# An antibody Fv against a DUF3240 protein

The binder covers one face of a helix, together with nearby strand and loop residues, on a DUF3240 domain-containing protein from Hyphomicrobiales. This surface mixes hydrophobic side chains with charged ones. All structures and binding outcomes here are computed, and none is measured.

Target sequence: MDQPVCKLTLVYLPASEAHIVELMLNADPPLQGFTTFEAEGHGHSFSNATMRERVRGRIARGMLIVVLPRVRVPSLLDEIRVKAAIADLVYWVEPVDAFGRLAPVTASSHGADTVTE

Starting antibody: VH: QVQLQESGPGLVKPSETLSLTCTVSGGSVSSGGYQWGWIRQPPGKGLEWIGSIYNIGFAYYNPSLKSRVTISVDTSKNQFSLKMNSMTAADTAVYYCARLKLYYDSEIKGYVGLIIDYWGQGTLVTVSS VL: QSALTQPPSVSGAPGQRVAISCTGSSAYIGATASVHWYQQLPRTAPKLLIYGNNKRPSGVPDRFSGSQSGTSASLVITGLQPEDEADYFCQSSDLDTHEVVFGTGTKVTVL

Backbone model:
């Protein structure tokens, strides 16, 4: 891997999550895995939510994070916008200094290893 | 298949603003993952990318032209447009609209850059008094 | 000044091989920056000929081939035909800025 990566974060209404997840799973080329969480939004309301969630001033939010090549972010957002038609989607992008998968340590029975190129 | 057609004036006076429109058929400017862009070619000379835009509004411009260029998309008309201010004789060229795509190469497992997969027919714009 | 430089012209007789070079900085030609090639027949729009250094779109004859090494890319035409007389442009992009750059262009003349 030799292309810079970044972290894309999406925030959305929970009802949109299934649709967003489907879009992410069907992305071409495939994205690496992504993670969703539940969260509470405070402060500014969604455009349509103020008529319904006034009791505690809290609005439920879905969140999704994914690490991907930086160059892909604008095209992926363009695909999401076109296919999801989601009114209250917020995003941001953060630099990622390093990304990888830790492999299990494999014991060597001899000290000699083959260098691969 | 996607077809792109430029329209606009063929003659522009010096210092005036060029306004060109590209009409998309056989496809949609709302198709996600594409940039919609403009490339020009002075008569007998090479190609120069002017700029391009994703439908969501991320726009990219040639640094040498950026101060006087705006590209926009009109999804209701299935069109995208170029405005270029302060035209001079040096801006006389054939103007092409184009579709660009960021391409992933599965063999090298990486992005290989922006590729122009469809070009318009081109329209000559002459800047003359 | 172009970020990608090509010879102004090359020529060959029918059936011969011609090669067109495209040179630039490592930002535009290298391990993560691929070169694409366009053919422009007289008084027509350019059309994609080679992408990703060496891949041919459907409909492009296999006598057109591309390669890349270091900060140089090459388009090769074998079995040169009269209809190959055209201008050829290399093109790359800066993946961080999305800036698109074309080479200076090469006219191929069939003798």
């Amino acid at each position: 891997m030799d292309q810079p990566v970044c972290k894309l974060t999406l925030v959305y209404l929970p009802a949109s999550e299934a649709h967003i997840v489907e879009l992410m799973l069907n992305a071409d080329p495939p994205l690496q895995g992504f993670t969703t969480f539940e969260a509470e939004g405070h402060g500014h309301s969604f455009s349509n939510a103020t008529m319904r969630e006034r009791v505690r001033g809290r609005i439920a939010r879905g969140m999704l994070i994914v690490v991907l090549p930086r160059v892909r972010v604008p095209s992926l957002l363009d695909e999401i916008r076109v296919k999801a038609a989601i009114a209250d989607l917020v995003y941001w992008v953060e630099p990622v200094d390093a990304f990888g998968r830790l492999a299990p340590v494999t014991a060597s029975s001899h000290g000699a290893d083959t260098v691969t190129e | 298949q996607v077809q792109l057609q430029e329209s606009g004036p063929g003659l522009v006076k010096p210092s005036e603003t060029l306004s060109l429109t590209c009409t998309v058929s056989g496809g949609s400017v709302s198709s996600g993952g594409y940039q919609w862009g403009w490339i020009r070619q002075p008569p007998g000379k090479g190609l120069e990318w002017i700029g391009s835009i994703y439908n969501i509004g991320f726009a990219y411009y040639n640094p040498s032209l950026k101060s006087r260029v705006t590209i926009s998309v009109d999804t209701s008309k299935n069109q995208f447009s170029l405005k270029m201010n302060s035209m001079t004789a040096a801006d006389t060229a054939v103007y092409y609209c184009a579709r660009l795509k960021l391409y992933y190469d599965s063999e090298i497992k990486g992005y290989v850059g922006l590729i122009i997969d469809y070009w318009g027919q081109g329209t000559l714009v002459t800047v003359s008094s | 000044q172009s970020a990608l430089t090509q010879p102004p012209s090359v020529s060959g007789a029918p059936g011969q091989r011609v090669a067109i070079s495209c040179t630039g900085s490592s930002a535009y030609i290298g391990a993560t920056a691929s070169v694409h090639w366009y053919q422009q027949l007289p008084r027509t729009a350019p059309k994609l000929l080679i992408y990703g250094n060496n891949k041919r779109p459907s409909g492009v004859p296999d006598r057109f081939s591309g390669s890349q090494s270091g900060t140089s890319a090459s388009l090769v035409i074998t079995g040169l035909q009269p209809e190959d007389e055209a201008d050829y442009f290399c093109q790359s992009s800066d993946l961080d800025t999305h800036e698109v750059v074309f080479g200076t262009g090469t006219k191929v003349t069939v003798l």

Numbering runs sequentially along each chain rather than by an antibody scheme. Initially, CDR-H2 lies along the target helix from P74 to R81, and CDR-H3 reaches target Q3, P29 and the area around V71. Each candidate is made from, and compared with, the current lead: the best design so far.

## The rim of the interface

What does heavy-chain S30M do in CDR-H1? It leaves the ranking about the same. Serine only grazes target V82, and the longer methionine does no more. Elsewhere, heavy-chain Y111 loses its packing against target Q3.

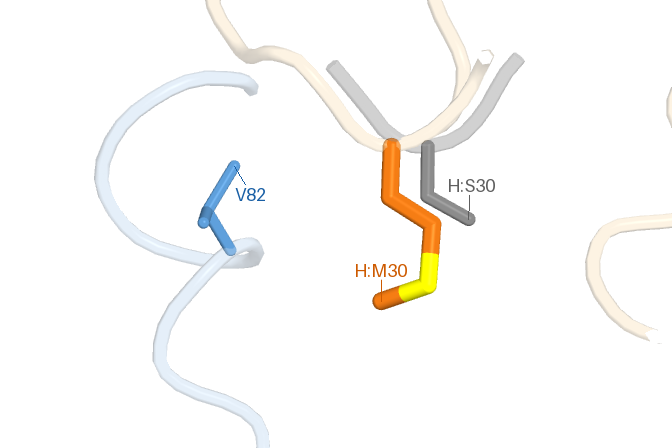
Heavy-chain S30M near target V82, with the old side chain gray, the new one orange and target residues blue. Throughout, dashed lines are the polar contacts of just the one model drawn; the text goes by what most predictions agree on, which may be fewer bonds.

How does heavy-chain G110L fare in CDR-H3? The predicted effect is neutral. Glycine scarcely reaches target Q3, whereas leucine rests against both M1 and Q3, but this added contact brings no clear gain.

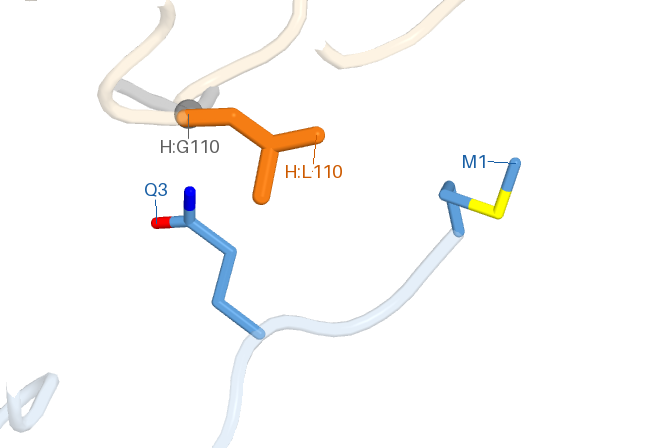
Heavy-chain G110L with target M1 and Q3.

Does light-chain D96S matter in CDR-L3? The candidate ranks about level with the current lead. Neither residue makes steady contact with the target, so the negative charge appears dispensable.

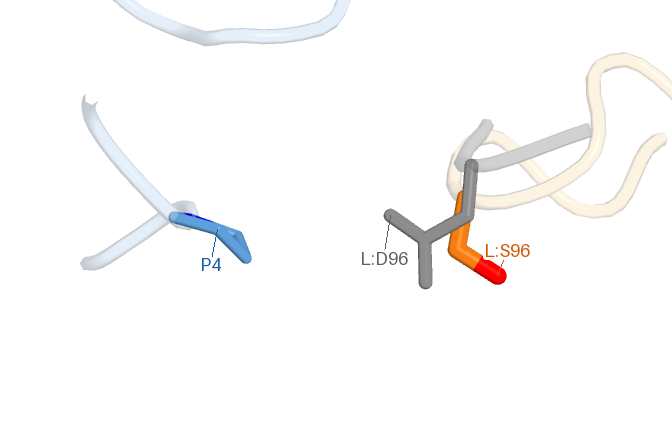
Light-chain D96S with target P4.

## The central loops and their surroundings

What follows from pairing heavy-chain I56M in CDR-H2 with Y111S in CDR-H3? The pair is predicted to impair binding severely. I56 had nestled against target L77, D78 and R81, with a backbone hydrogen bond to D78. Y111 had spanned target Q3, P29, P69, V71 and R72, hydrogen bonding to R72 and, through backbone, to Q3.

The candidate cannot be placed reliably on the target. Serine is probably too small to replace the ring, and flexible methionine may fit less well than branched isoleucine, but neither substitution is tested alone.

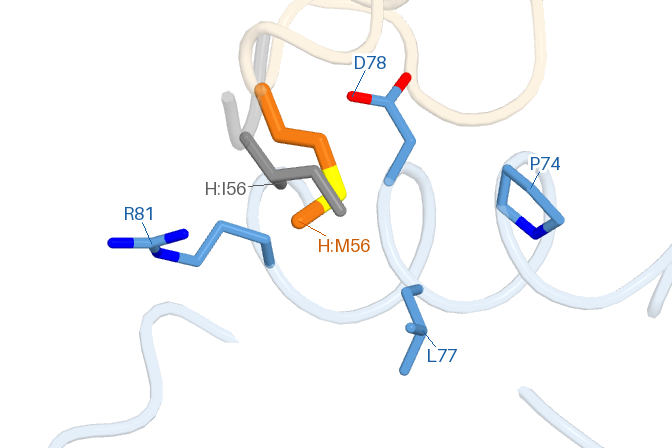
Heavy-chain I56M with target P74, L77, D78 and R81.

How do heavy-chain Y54T and Y60F affect CDR-H2? The modelled interface deteriorates sharply. Y54 had lain against target P74, S75 and D78, while Y60 only brushed P74. No dependable arrangement emerges afterward. Loss of the Y54 ring is a plausible cause, though this pair cannot establish it.

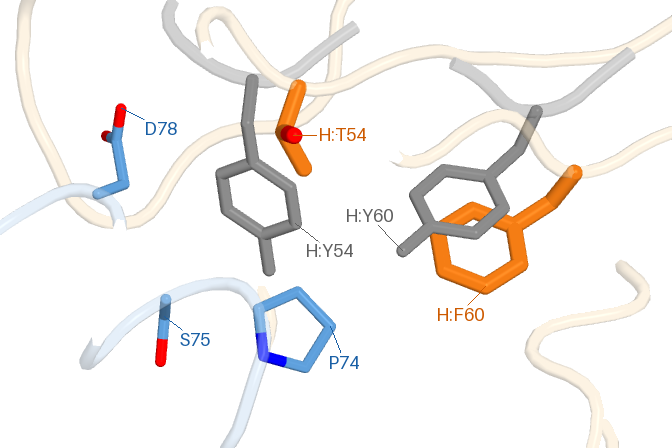
Heavy-chain Y54T and Y60F with target P74, S75 and D78.

What about heavy-chain L102Y with Y111F, both in CDR-H3? This candidate ranks worse. L102 had leaned on target V71, within the patch Y111 covers, and the new contacts are uncertain. Phenylalanine lacks the hydroxyl that probably bonds to target R72, and tyrosine may crowd position 102. Either could contribute.

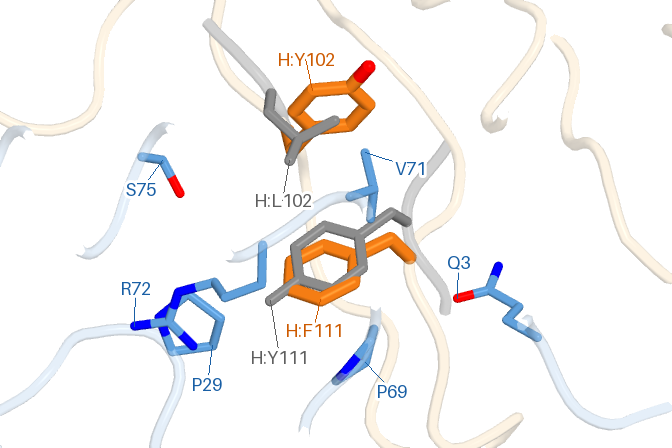
Heavy-chain L102Y and Y111F with target Q3, P29, P69, V71, R72 and S75.

What comes of heavy-chain L100E in CDR-H3 with light-chain T32S in CDR-L1? The predicted effect is negative. Neither original residue steadily touches the target, and the candidate's placement is unclear, so contacts do not explain the result. A charge in place of leucine might unsettle the loop.

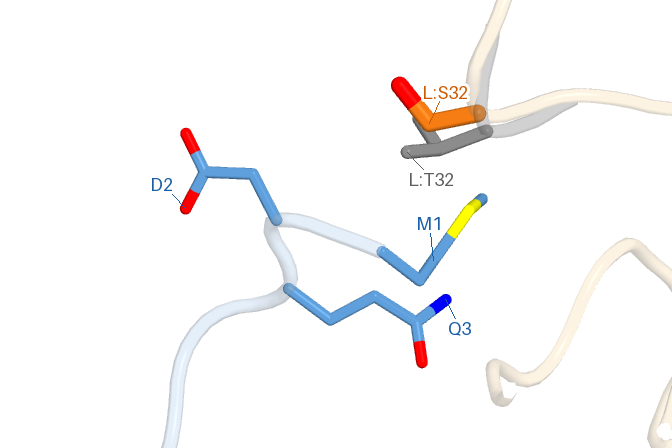
Light-chain T32S with target M1, D2 and Q3.

## Along the target helix

Does heavy-chain S30T shift the ranking? Not appreciably. Threonine keeps the hydroxyl and adds a methyl group, yet it skims target V82 just as serine does.

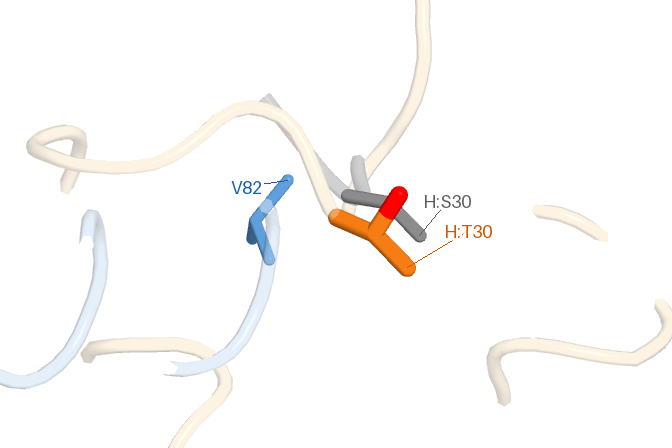
Heavy-chain S30T with target V82.

And heavy-chain S30I? Predicted binding is essentially unchanged. Hydrophobic isoleucine could suit target V82, but the contact stays as faint as with serine, suggesting that position 30 lies too far out to matter.

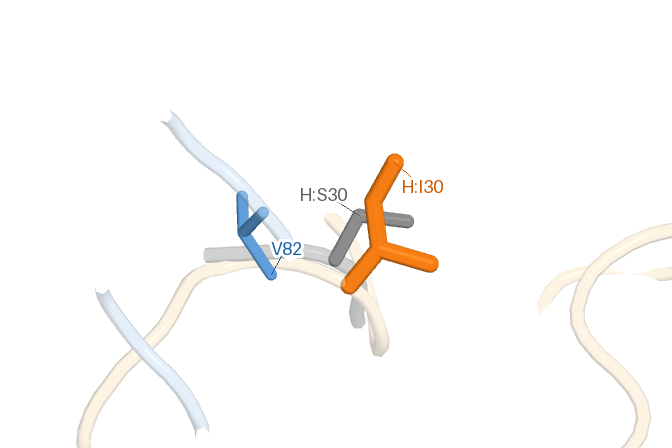
Heavy-chain S30I with target V82.

What happens with heavy-chain Y54G? It ranks far worse. Glycine removes the ring that covered target P74, S75 and D78, and the complex is no longer confidently modelled. Aromatic rings often sit well against proline, and this single substitution suggests that such packing anchors CDR-H2.

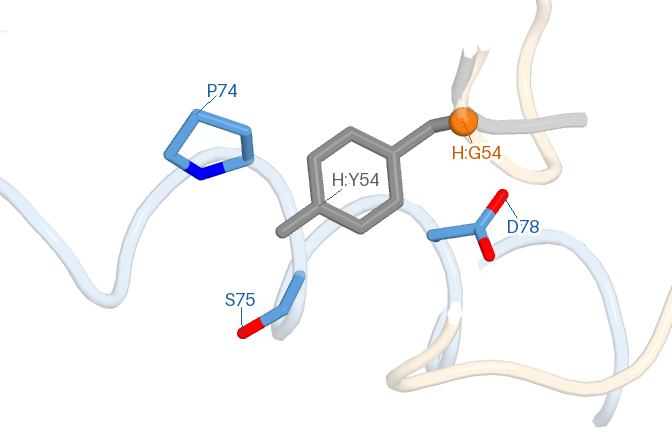
Heavy-chain Y54G, laid onto the earlier design's pose, with target P74, S75 and D78.

How does heavy-chain G32S in CDR-H1 combine with light-chain H98F in CDR-L3? The ranking holds steady, and the starting antibody remains the current lead. Serine firms up glycine's faint contact with target D78, E79 and V82. Phenylalanine settles against target V71, where histidine had only brushed V71 and P74.

Meanwhile, heavy-chain N55 and I56 lose their backbone hydrogen bonds to target D78, and light-chain L95 loses its packing with target V71. The gains and losses may cancel.

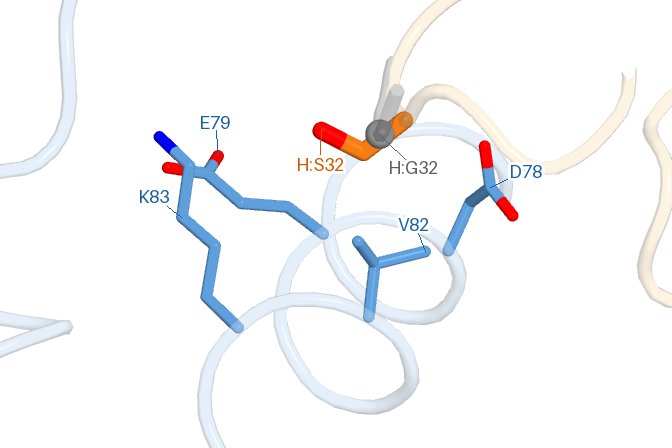
Heavy-chain G32S with target D78, E79, V82 and K83.

## The target's N-terminus and the CDR-H1 edge

What do heavy-chain G110L and G113S do together in CDR-H3? They are predicted to improve binding, and both carry forward into the new lead. Leucine lies against target Q3, which glycine hardly reached, while position 113 has no steady target contact before or after.

Since G110L alone was neutral, G113S seems to matter, by itself or in combination. The contacts do not show why, although replacing flexible glycine may steady the loop.

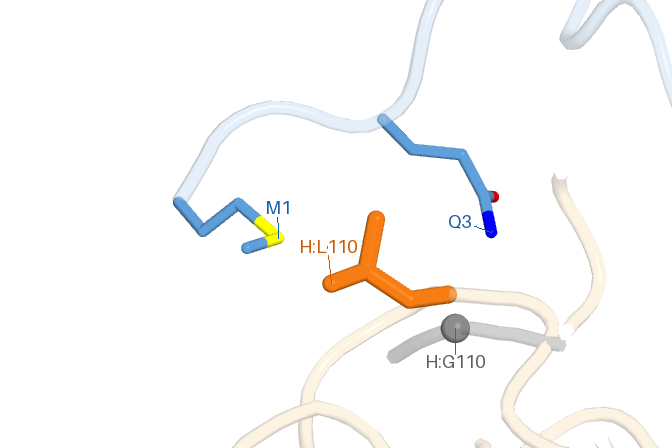
Heavy-chain G110L with target M1 and Q3.

How does heavy-chain S30T fare in this new background? It ranks about the same and is not kept. Both serine and threonine remain at the fringe of target V82.

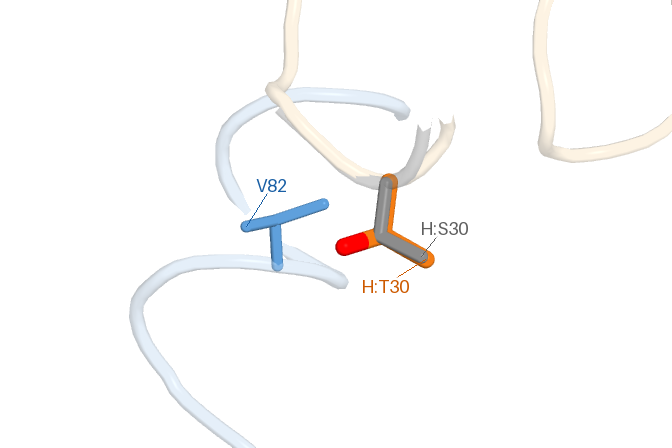
Heavy-chain S30T with target V82.

What is the effect of heavy-chain G33A in CDR-H1 with L110Y in CDR-H3? The modelled interface is about as good as before, so the current lead stays. Alanine preserves glycine's backbone hydrogen bond to target D78. Tyrosine extends leucine's contact from target Q3 to M1 and D2, but covering more of a possibly mobile chain end may be worth little.

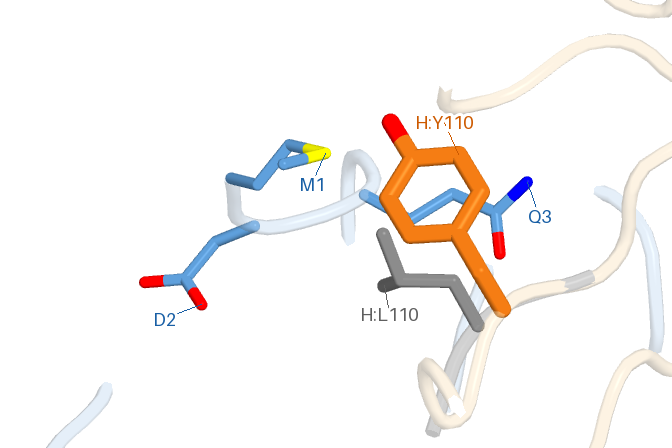
Heavy-chain L110Y with target M1, D2 and Q3.

## Around target D78

Where does heavy-chain G32S with N55S in CDR-H2 rank? Worse than the current lead. Position 32 again draws closer to target D78, E79 and V82. N55 only skims target D78 and R81 in the current lead, whereas serine hydrogen bonds to both.

However, heavy-chain Y54 loses its packing against target D78, and heavy-chain I56 loses its backbone bond to that residue. The new polar contacts may not repay those losses, and neither substitution can be blamed alone.

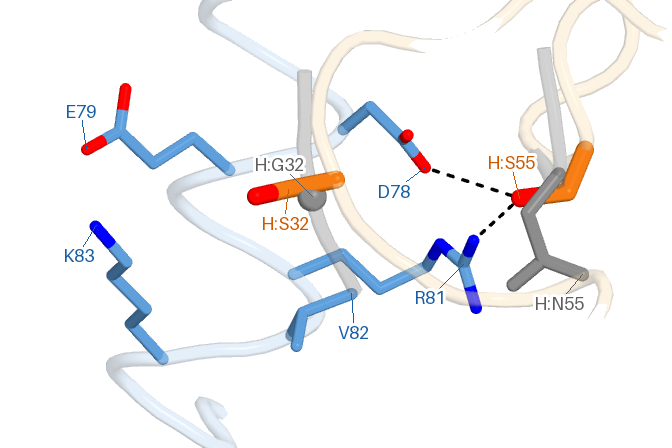
Heavy-chain G32S and N55S with target D78, E79, R81, V82 and K83.

What does heavy-chain N55T do? The modelled interface improves, and this candidate becomes the current lead. In place of asparagine's glancing contacts with target D78 and R81, threonine makes a backbone hydrogen bond to D78 and rests against V82. Its branched side chain may steady the backbone while offering the valine a methyl group that both serine and asparagine lack.

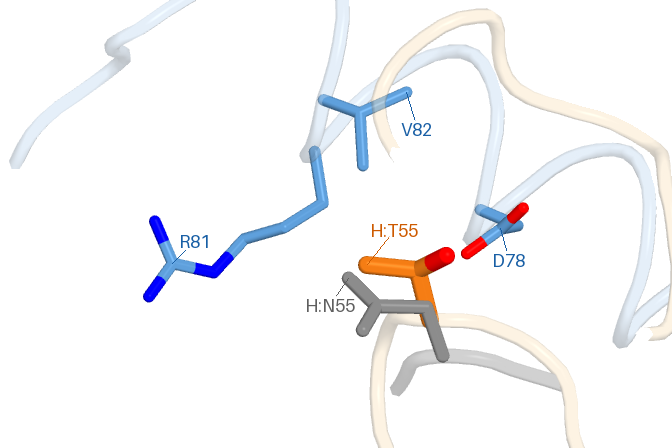
Heavy-chain N55T with target D78, R81 and V82.

How does heavy-chain Y54K compare? The predicted effect is strongly negative, so it is not kept. Tyrosine had covered target P74, S75 and D78, and with lysine no trustworthy placement is found. Lysine could in principle pair with the aspartate, but like threonine and glycine it lacks the broad, flat surface this spot appears to need.

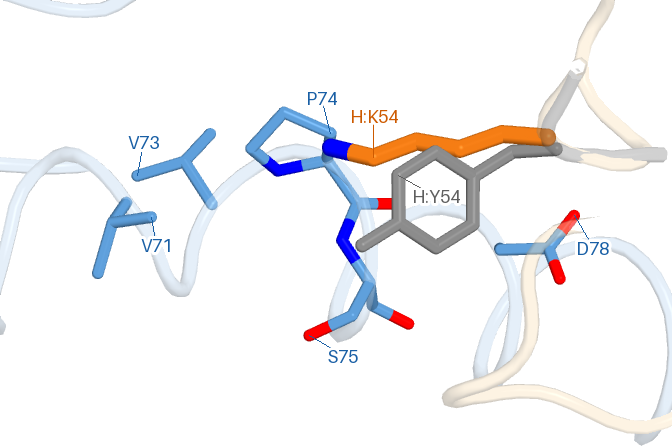
Heavy-chain Y54K, laid onto the earlier design's pose, with target V71, V73, P74, S75 and D78.

## The whole interface

The best design carries heavy-chain N55T, G110L and G113S. It ranks far better than the start, and its interface is predicted with moderate confidence.

Final antibody: VH: QVQLQESGPGLVKPSETLSLTCTVSGGSVSSGGYQWGWIRQPPGKGLEWIGSIYTIGFAYYNPSLKSRVTISVDTSKNQFSLKMNSMTAADTAVYYCARLKLYYDSEIKLYVSLIIDYWGQGTLVTVSS VL: QSALTQPPSVSGAPGQRVAISCTGSSAYIGATASVHWYQQLPRTAPKLLIYGNNKRPSGVPDRFSGSQSGTSASLVITGLQPEDEADYFCQSSDLDTHEVVFGTGTKVTVL

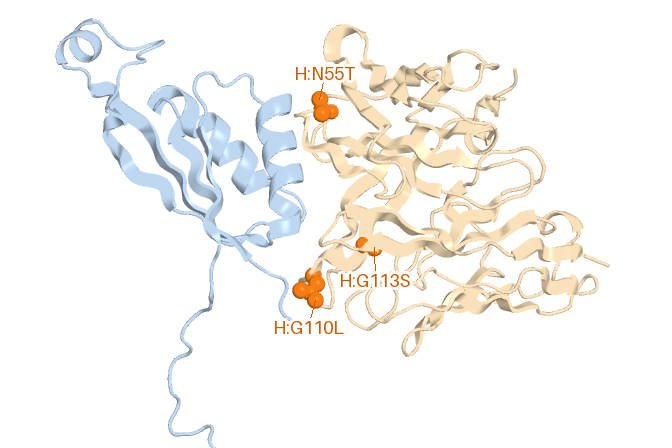
The final complex, with the target pale blue, the binder pale orange and side chains that differ from the start as orange spheres.

Along the target helix, the predictions favor aromatic and hydrophobic cover from heavy-chain Y54, I56 and F58, with backbone hydrogen bonds to target D78 from heavy-chain positions 33, 55 and 56. Tyrosine at 54 and threonine at 55 have the clearest support, while F58 is untested.

On the neighboring patch, they favor keeping heavy-chain Y111 across target P29, V71 and R72, although it is only ever changed in pairs. Heavy-chain L102 and Y104 and light-chain L95 supply hydrophobic contact around it, and heavy-chain L110 is favored together with S113.

The predictions argue against removing the rings at heavy-chain 54 or 111, against trading away established contacts with target D78 and, more tentatively, against a negative charge at heavy-chain 100. The substitutions tried at heavy-chain 30 and light-chain 96 make little predicted difference.